# Designing a minibinder against Gp37, swap by swap

The target is the Gp37 protein from Ktedonobacterales, or possibly one domain of it: MTEYPVDSPFLPGDALVGPIIRQIAAIIRQQVAGVSIVYETPPDAPPEHNGVLLALSGFRIISDTNGKLLVSVRVGVRHMIRRASFDENIAEAYAYIMPYLQAFSAWRNQTLNGLARQVTPTHGGVTQLVASGQTFVCLIVNLDVLTEFNIPTS

The starting binder is a 65-residue miniprotein: MRYYVKIYKKDGELIIKKGPIKNPFAALFPDDDDGDNSLIVASDDPESEEEALEEALEHYERLFR

Computed backbone of the complex, before any changes:
């Protein structure tokens, strides 16, 4: 698949990060109840309550043999919570942990519709952000996506 | 100019990281060292780095007291 939607935040030549993030976003939209919107790139303005921001956290080349490149891509899932009180924010963040673990540990989601060999939730945490006069609690879940590409040798 | 201060505890010690930032919503990544009770405060046009730090410490104390 080499075509992107007209309003895609990813360039047409992005064969790695964009496709992966879009599949992760699709899983979240379909399988994590309560999510209001999924931003495939972090917005410049305050996100909606229960908005989810996706971004590349990094990548690592694992092996390069016989024209195959094995790459681990880390995607950060950041679920933004904006309730009236800190206790409500924390309680809601904790309640979202299991839905993300269930979605990304499920065997049917492991290949990201053929883009990956495996998706693994590796670690996460809860942090806070004060920005633009607003306080958010952010649940962070990091996903390691093991991918394989055929690289022509010539 | 926007400036961030990140505050967290590790092994009972308060750790502070700070610097310029363009989009605070893009910088929300857990470090391996974040531990519990982490906070990022993004200040718009602080008069000094010390003022941004004091503001962030006030927020931290209010939130985690």
């Amino acid at each position: 698949m080499t075509e992107y939607p007209v309003d895609s935040p990813f360039l047409p030549g992005d064969a790695l990060v964009g496709p992966i993030i879009r599949q992760i976003a699709a899983i979240i939209r379909q399988q994590v109840a309560g999510v209001s919107i999924v931003y495939e790139t972090p917005p410049d303005a305050p996100p909606e309550h229960n908005g989810v921001l996706l971004a590349l956290s990094g990548f690592r080349i694992i092996s390069d043999t016989n024209g195959k490149l094995l790459v681990s891509v880390r995607v950060g899932v950041r679920h933004m919570i904006r309730r009236a009180s800190f206790d409500e924010n924390i309680a809601e963040a904790y309640a979202y942990i299991m839905p993300y673990l269930q979605a990304f540990s499920a065997w049917r989601n492991q290949t990201l519709n053929g883009l990956a060999r495996q998706v693994t939730p590796t670690h996460g945490g809860v942090t806070q952000l004060v920005a633009s006069g607003q306080t958010f609690v952010c649940l962070i879940v990091n996903l390691d996506v093991l991918t394989e590409f055929n690289i022509p040798t010539s | 100019m926007r400036y961030y201060v990140k505050i967290y505890k590790k092994d009972g010690e308060l750790i502070i990281k700070k610097g310029p930032i363009k989009n605070p919503f893009a910088a929300l990544f857990p470090d391996d060292d974040d531990g519990d009770n982490s906070l990022i405060v993004a200040s718009d046009d602080p008069e000094s780095e010390e003022e941004a730090l004091e503001e962030a410490l006030e927020h931290y104390e209010r939130l985690f007291r």

The site has two adjoining parts. The binder's third strand pairs with the target strand running through Q128 and V130. Its first helix lies across the target's sheet, near R78 and L129, and reaches the loop from P42 to P47.

Every structure and verdict here comes from computation, with no affinity measured. Each round alters the parent, meaning the best design so far.

## Round 1: F25E

Can glutamate replace the binder's F25, which rests against target A45, P46, P47, L129 and F136? The predicted effect is strongly negative, and the parent stays. No reliable binding arrangement emerges, probably because a charge is costly to bury among these nonpolar residues.

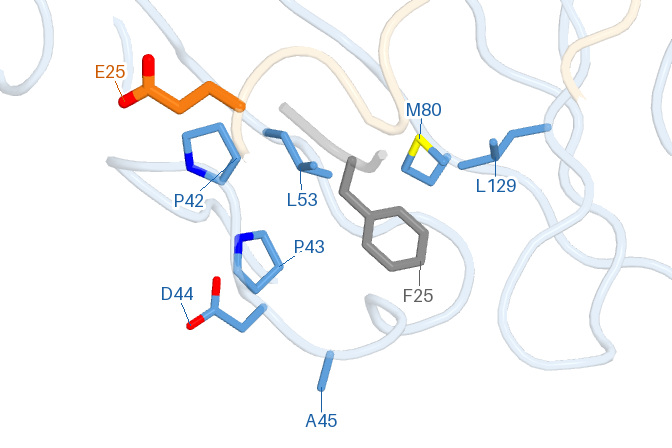
F25E overlaid on the parent's pose near target A45, L53 and L129, with the old side chain gray, the new one orange and target residues blue. In every panel, a dashed line is a polar contact in that particular model; the description keeps to bonds found in a majority of the models.

## Round 2: F25E+S38G

What if glycine at binder position 38 accompanies that glutamate? S38 hydrogen-bonds to target T127 and pairs its backbone with Q128. The combination is predicted to destabilize the complex severely and is dropped. Again the binder cannot be placed confidently. F25E does this alone, so we learn little about the glycine.

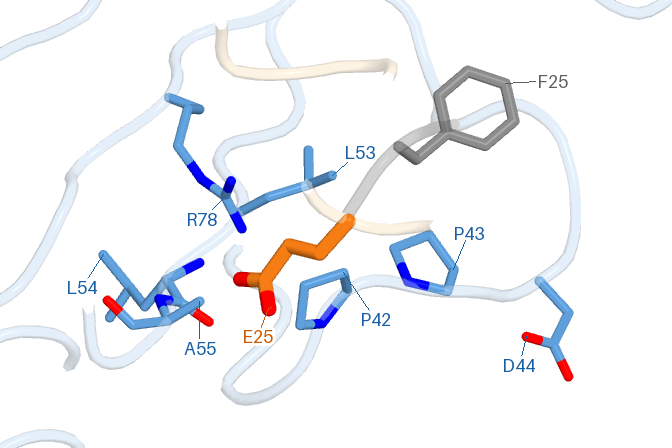
F25E overlaid on the parent's pose near target P42, L53 and R78.

## Round 3: L28V

How does valine compare with L28, in the binder's first helix? The leucine touches target M80, L129 and C138, and its backbone hydrogen-bonds to R78.

The swap is predicted to stabilize the complex greatly, and it becomes the parent. V28 keeps the hydrogen bond, L129 and C138, and trades M80 for packing against R78. Binder F29 gains target P42, L53 and L54, while binder A26 loses its bond to R78 and P30 leaves I140. The shorter side chain may let the helix settle more snugly.

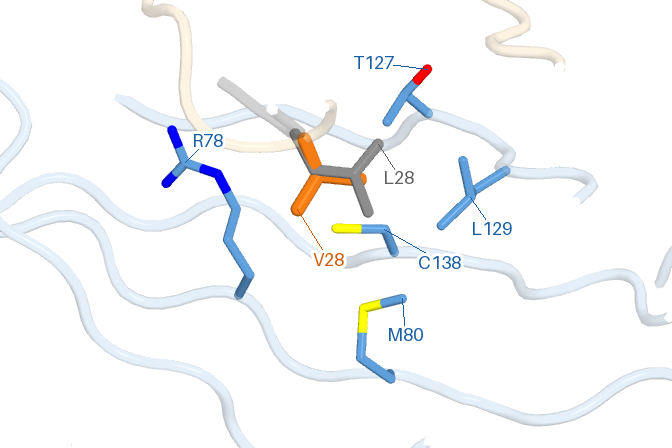
L28V beside target R78, M80, L129 and C138.

## Round 4: F25Y

What does a hydroxyl do on binder F25, whose ring now meets target A45, P46, P47, L129, A131 and F136? The predicted effect is positive, and Y25 is carried forward. Tyrosine touches the same residues, so the contacts do not explain the gain. It does preserve an aromatic face, which generally stacks well against proline.

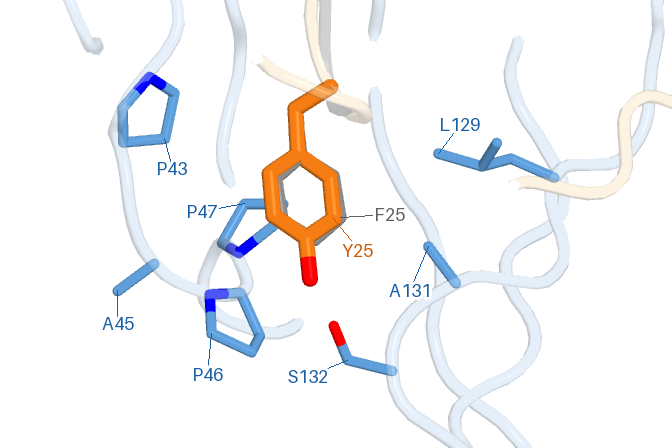
F25Y among target A45, P46, P47 and L129.

## Round 5: I40H

Does histidine suit position 40 of the binder's third strand? I40 pairs its backbone with target Q128 and V130 and leans on L129. This swap is predicted to be very harmful, so isoleucine remains. H40 keeps those contacts and adds T127, but binder V28 loses C138 and S38 stops packing against T127. The polar ring may disturb its neighbours' fit.

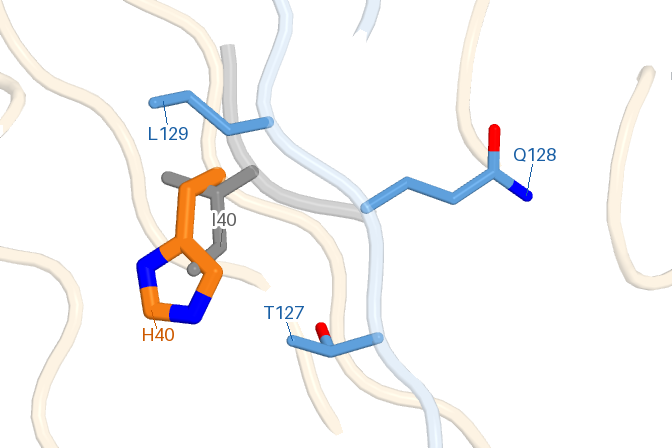
I40H next to target T127, Q128 and L129.

## Round 6: F29K

Could lysine serve at position 29 of the binder's first helix? F29 sits among target P42, L53, L54, A55, G76 and R78, with a backbone hydrogen bond to R78. The complex is predicted to be sharply destabilized, and the swap is discarded. The model finds no convincing placement. A positive charge probably fits badly in a largely nonpolar pocket bordered by arginine.

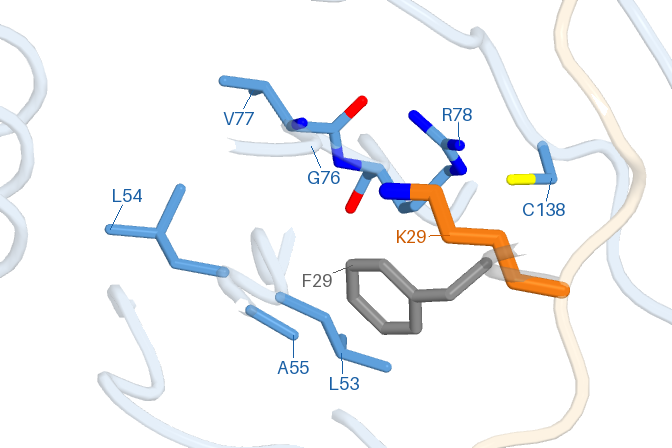
F29K overlaid on the parent's pose near target L53, A55 and R78.

## Round 7: Y25L+V28P

What happens when two residues of that helix change together? Binder Y25 covers the target's A45–P47 stretch and L129, while V28 touches R78, L129 and C138. The predicted effect is heavily negative, leaving the parent unchanged. No dependable docked structure results. Leucine removes the aromatic face and proline can distort a helix, so either could be responsible.

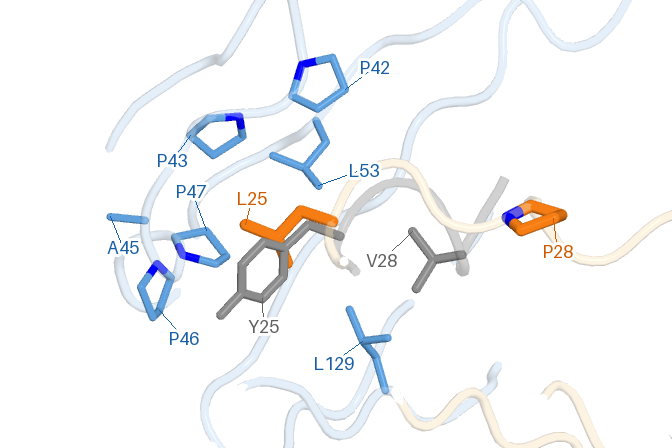
Y25L+V28P with target A45, P46, P47 and L129.

## Round 8: F29Y

How does tyrosine fare in place of binder F29, in the pocket around target P42, L53 and A55? It is predicted to be very harmful and is not kept. Y29 retains only packing against R78, although binder D32 gains a salt bridge to target R74. The pocket seems unable to accommodate the hydroxyl, even though position 25 accepts one.

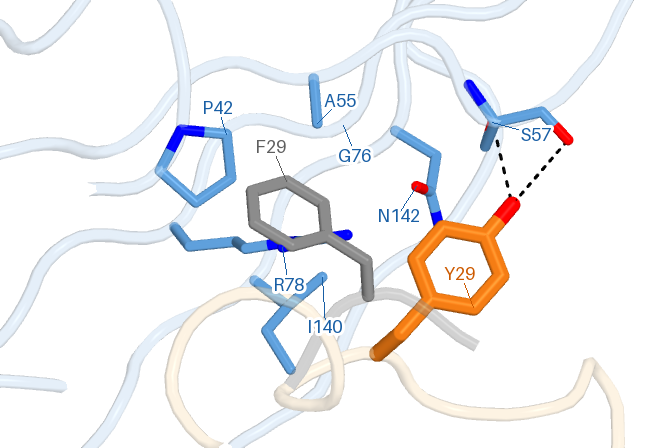
F29Y near target P42, A55, S57 and R78.

## Round 9: F29D

Binder F29 also touches target R78, so what about aspartate there? The predicted effect is strongly negative, and F29 stays. D29 only grazes S57, R78 and I140. With lysine and tyrosine, this suggests that the pocket needs nonpolar filling, whatever charge lies at its edge.

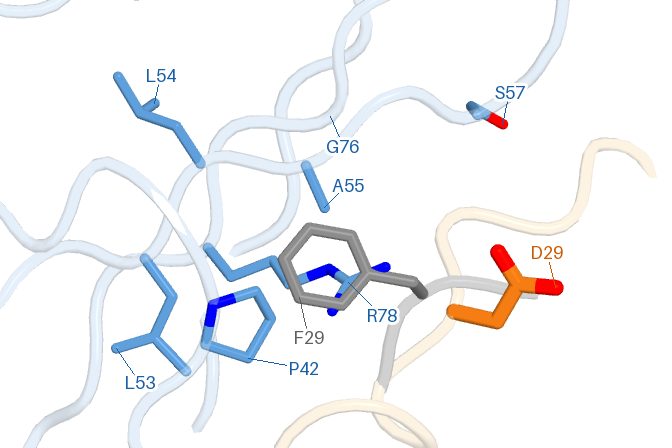
F29D near target L53, A55, S57 and R78.

## Round 10: F29L+A42V

What about leucine for F29 together with valine for A42? Binder F29 occupies the pocket by target L53, while A42, in the third strand, pairs with V130 and touches A131.

The pair is predicted to be helpful and becomes the parent. L29 holds P42, L53, A55 and the backbone bond to R78, and V42 keeps alanine's contacts. Binder V28 regains M80, while Y25 loses A131 and N23 loses a bond to P42. Leucine keeps the pocket nonpolar and valine generally suits strands, but the credit cannot be divided.

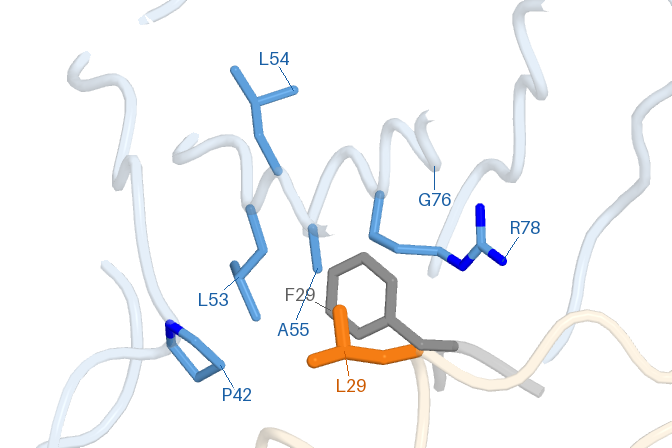
F29L among target P42, L53, A55 and R78.

## Round 11: D31Q+S38D

Can the binder's acid move from position 31 to 38? D31, in a loop, forms a salt bridge with target R74 and a hydrogen bond with H123. S38 packs against T127 and bonds to it through both side chain and backbone.

These swaps are predicted to destabilize the complex substantially, and neither is retained. Q31 makes no lasting contact, D38 keeps only backbone bonds, and binder L29 loses its bond to R78. Polar losses at either position could explain the result.

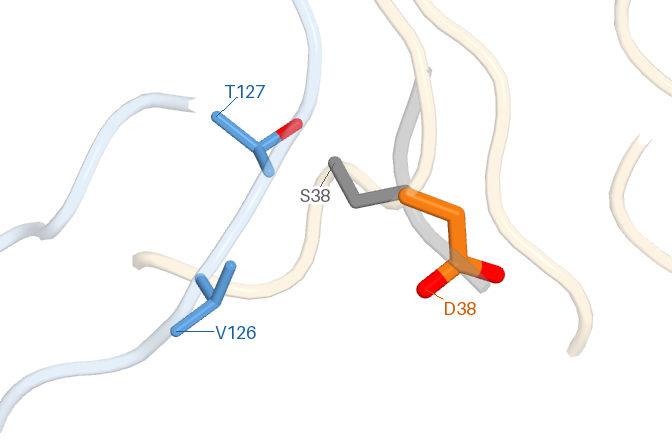
S38D beside target V126 and T127.

## Round 12: D33E

Does it matter if binder D33, a loop residue that just brushes target H123, grows by one carbon? The predicted effect is strongly negative, so the parent stands. E33 finds no steady partner, and binder D31 loses its hydrogen bond to H123. Aspartate may help shape the loop, though these small contact changes hardly explain so large a drop.

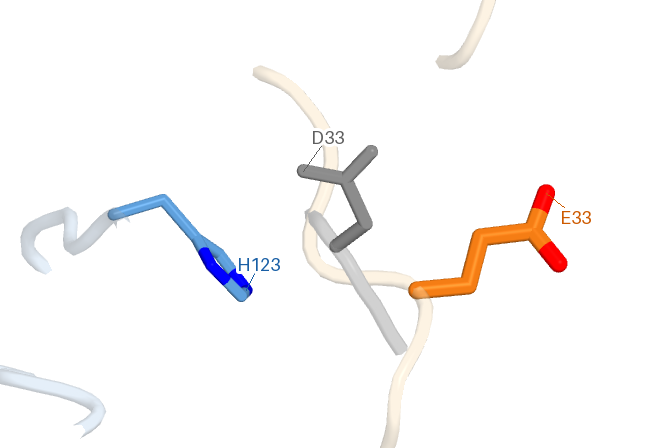
D33E near target H123.

## Round 13: L29F+D31K

What if phenylalanine returns to position 29 while lysine enters at 31? Binder L29 touches target P42, L53 and A55, and D31 engages R74 and H123.

The combination is predicted to be very harmful and is set aside. F29 recovers its earlier packing, but K31 has no stable contact and binder V28 loses M80. Since earlier parents carry F29, putting a positive charge near R74 is the likelier cause, although it is not tested alone.

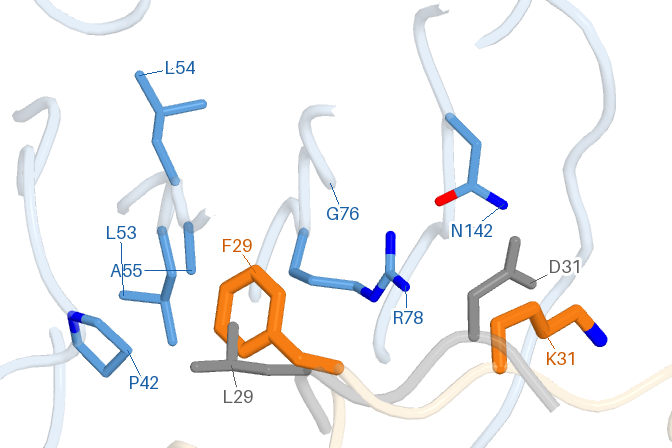
L29F+D31K with target P42, L53, A55 and R78.

## Round 14: S38Y

How does tyrosine compare with the binder's small S38, which bonds to target T127 and Q128? A large destabilization is predicted, and serine stays. Y38 reaches I140, and binder P30 gains A55, S57 and R78. However, serine's side-chain bond to T127 disappears, as do the bonds from binder L29 to R78 and D31 to H123. The added packing apparently cannot compensate.

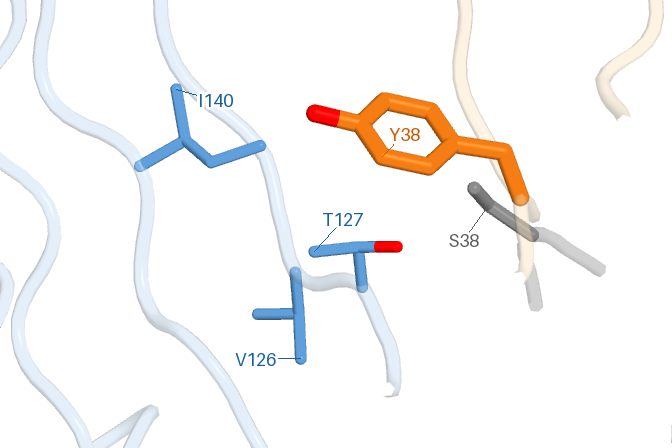
S38Y beside target V126, T127 and I140.

## Round 15: I40V

What does trimming one carbon from binder I40 do, where it touches target L129 and pairs with Q128 and V130? The predicted effect is strongly negative, and the swap is dropped. V40 keeps all these contacts, yet binder V28 stops packing against R78, M80 and C138. Isoleucine may be supporting the neighbouring helix.

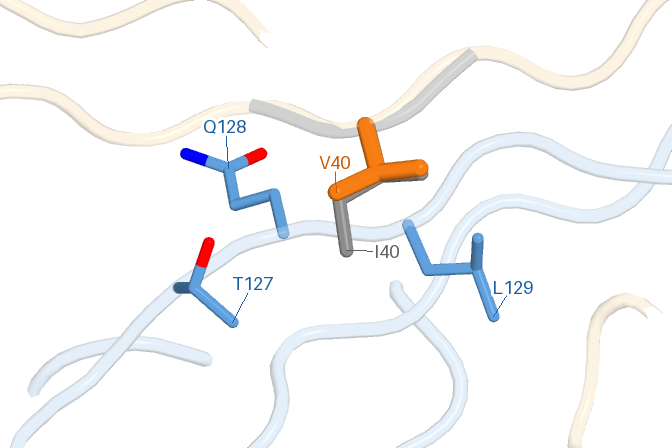
I40V next to target T127, Q128 and L129.

## Round 16: I40M

Can flexible methionine take over binder I40's place against target L129? It is predicted to be very harmful, so the parent is unchanged. M40 preserves that contact and the strand pairing, but binder V28 loses M80 and both its packing and its bond with R78. All three replacements at 40 cost V28 contacts, suggesting that isoleucine's particular shape matters.

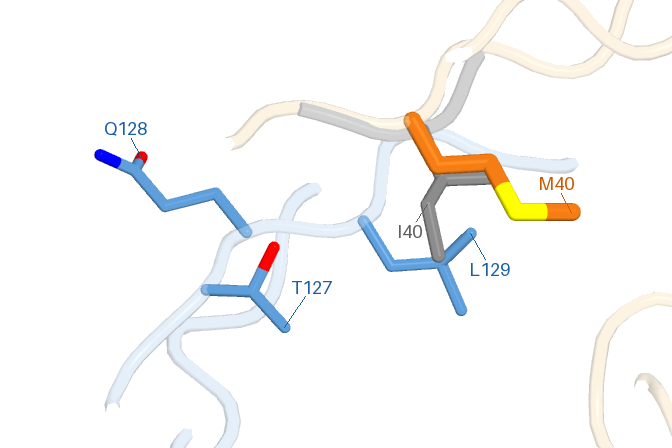
I40M beside target T127, Q128 and L129.

## What this target wants

The best design comes from round 10 and carries F25Y+L28V+F29L+A42V: MRYYVKIYKKDGELIIKKGPIKNPYAAVLPDDDDGDNSLIVVSDDPESEEEALEEALEHYERLFR

Its modelled interface is confident, and its predicted binding is far better than the start's.

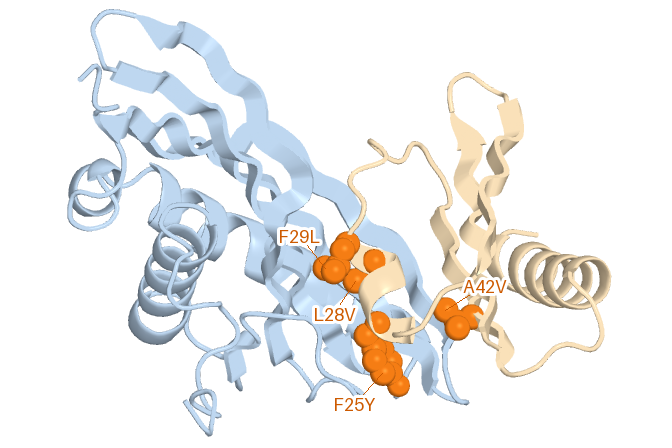
The final complex, with the target pale blue, the binder pale orange and the changed side chains as orange spheres.

In the binder's first helix, the predictions favor an aromatic residue at 25, preferably tyrosine, against the target's P46, P47 and L129. They favor compact valine at 28, and nonpolar leucine or phenylalanine at 29 beside target L53 and A55.

Along the binder's third strand, they favor backbone pairing with target Q128 and V130, with serine at 38 bonding to T127 and isoleucine at 40. Valine at 42 is supported only in combination with L29. In the loop, they favor keeping D33, and probably D31 facing target R74 and H123.

The swaps to avoid, by these predictions, are glutamate at 25, a charge or hydroxyl at 29, and a bulky ring at 38. Even conservative changes at 33 and 40 are predicted to be costly, so check what a swap does to its neighbours' contacts as well as its own.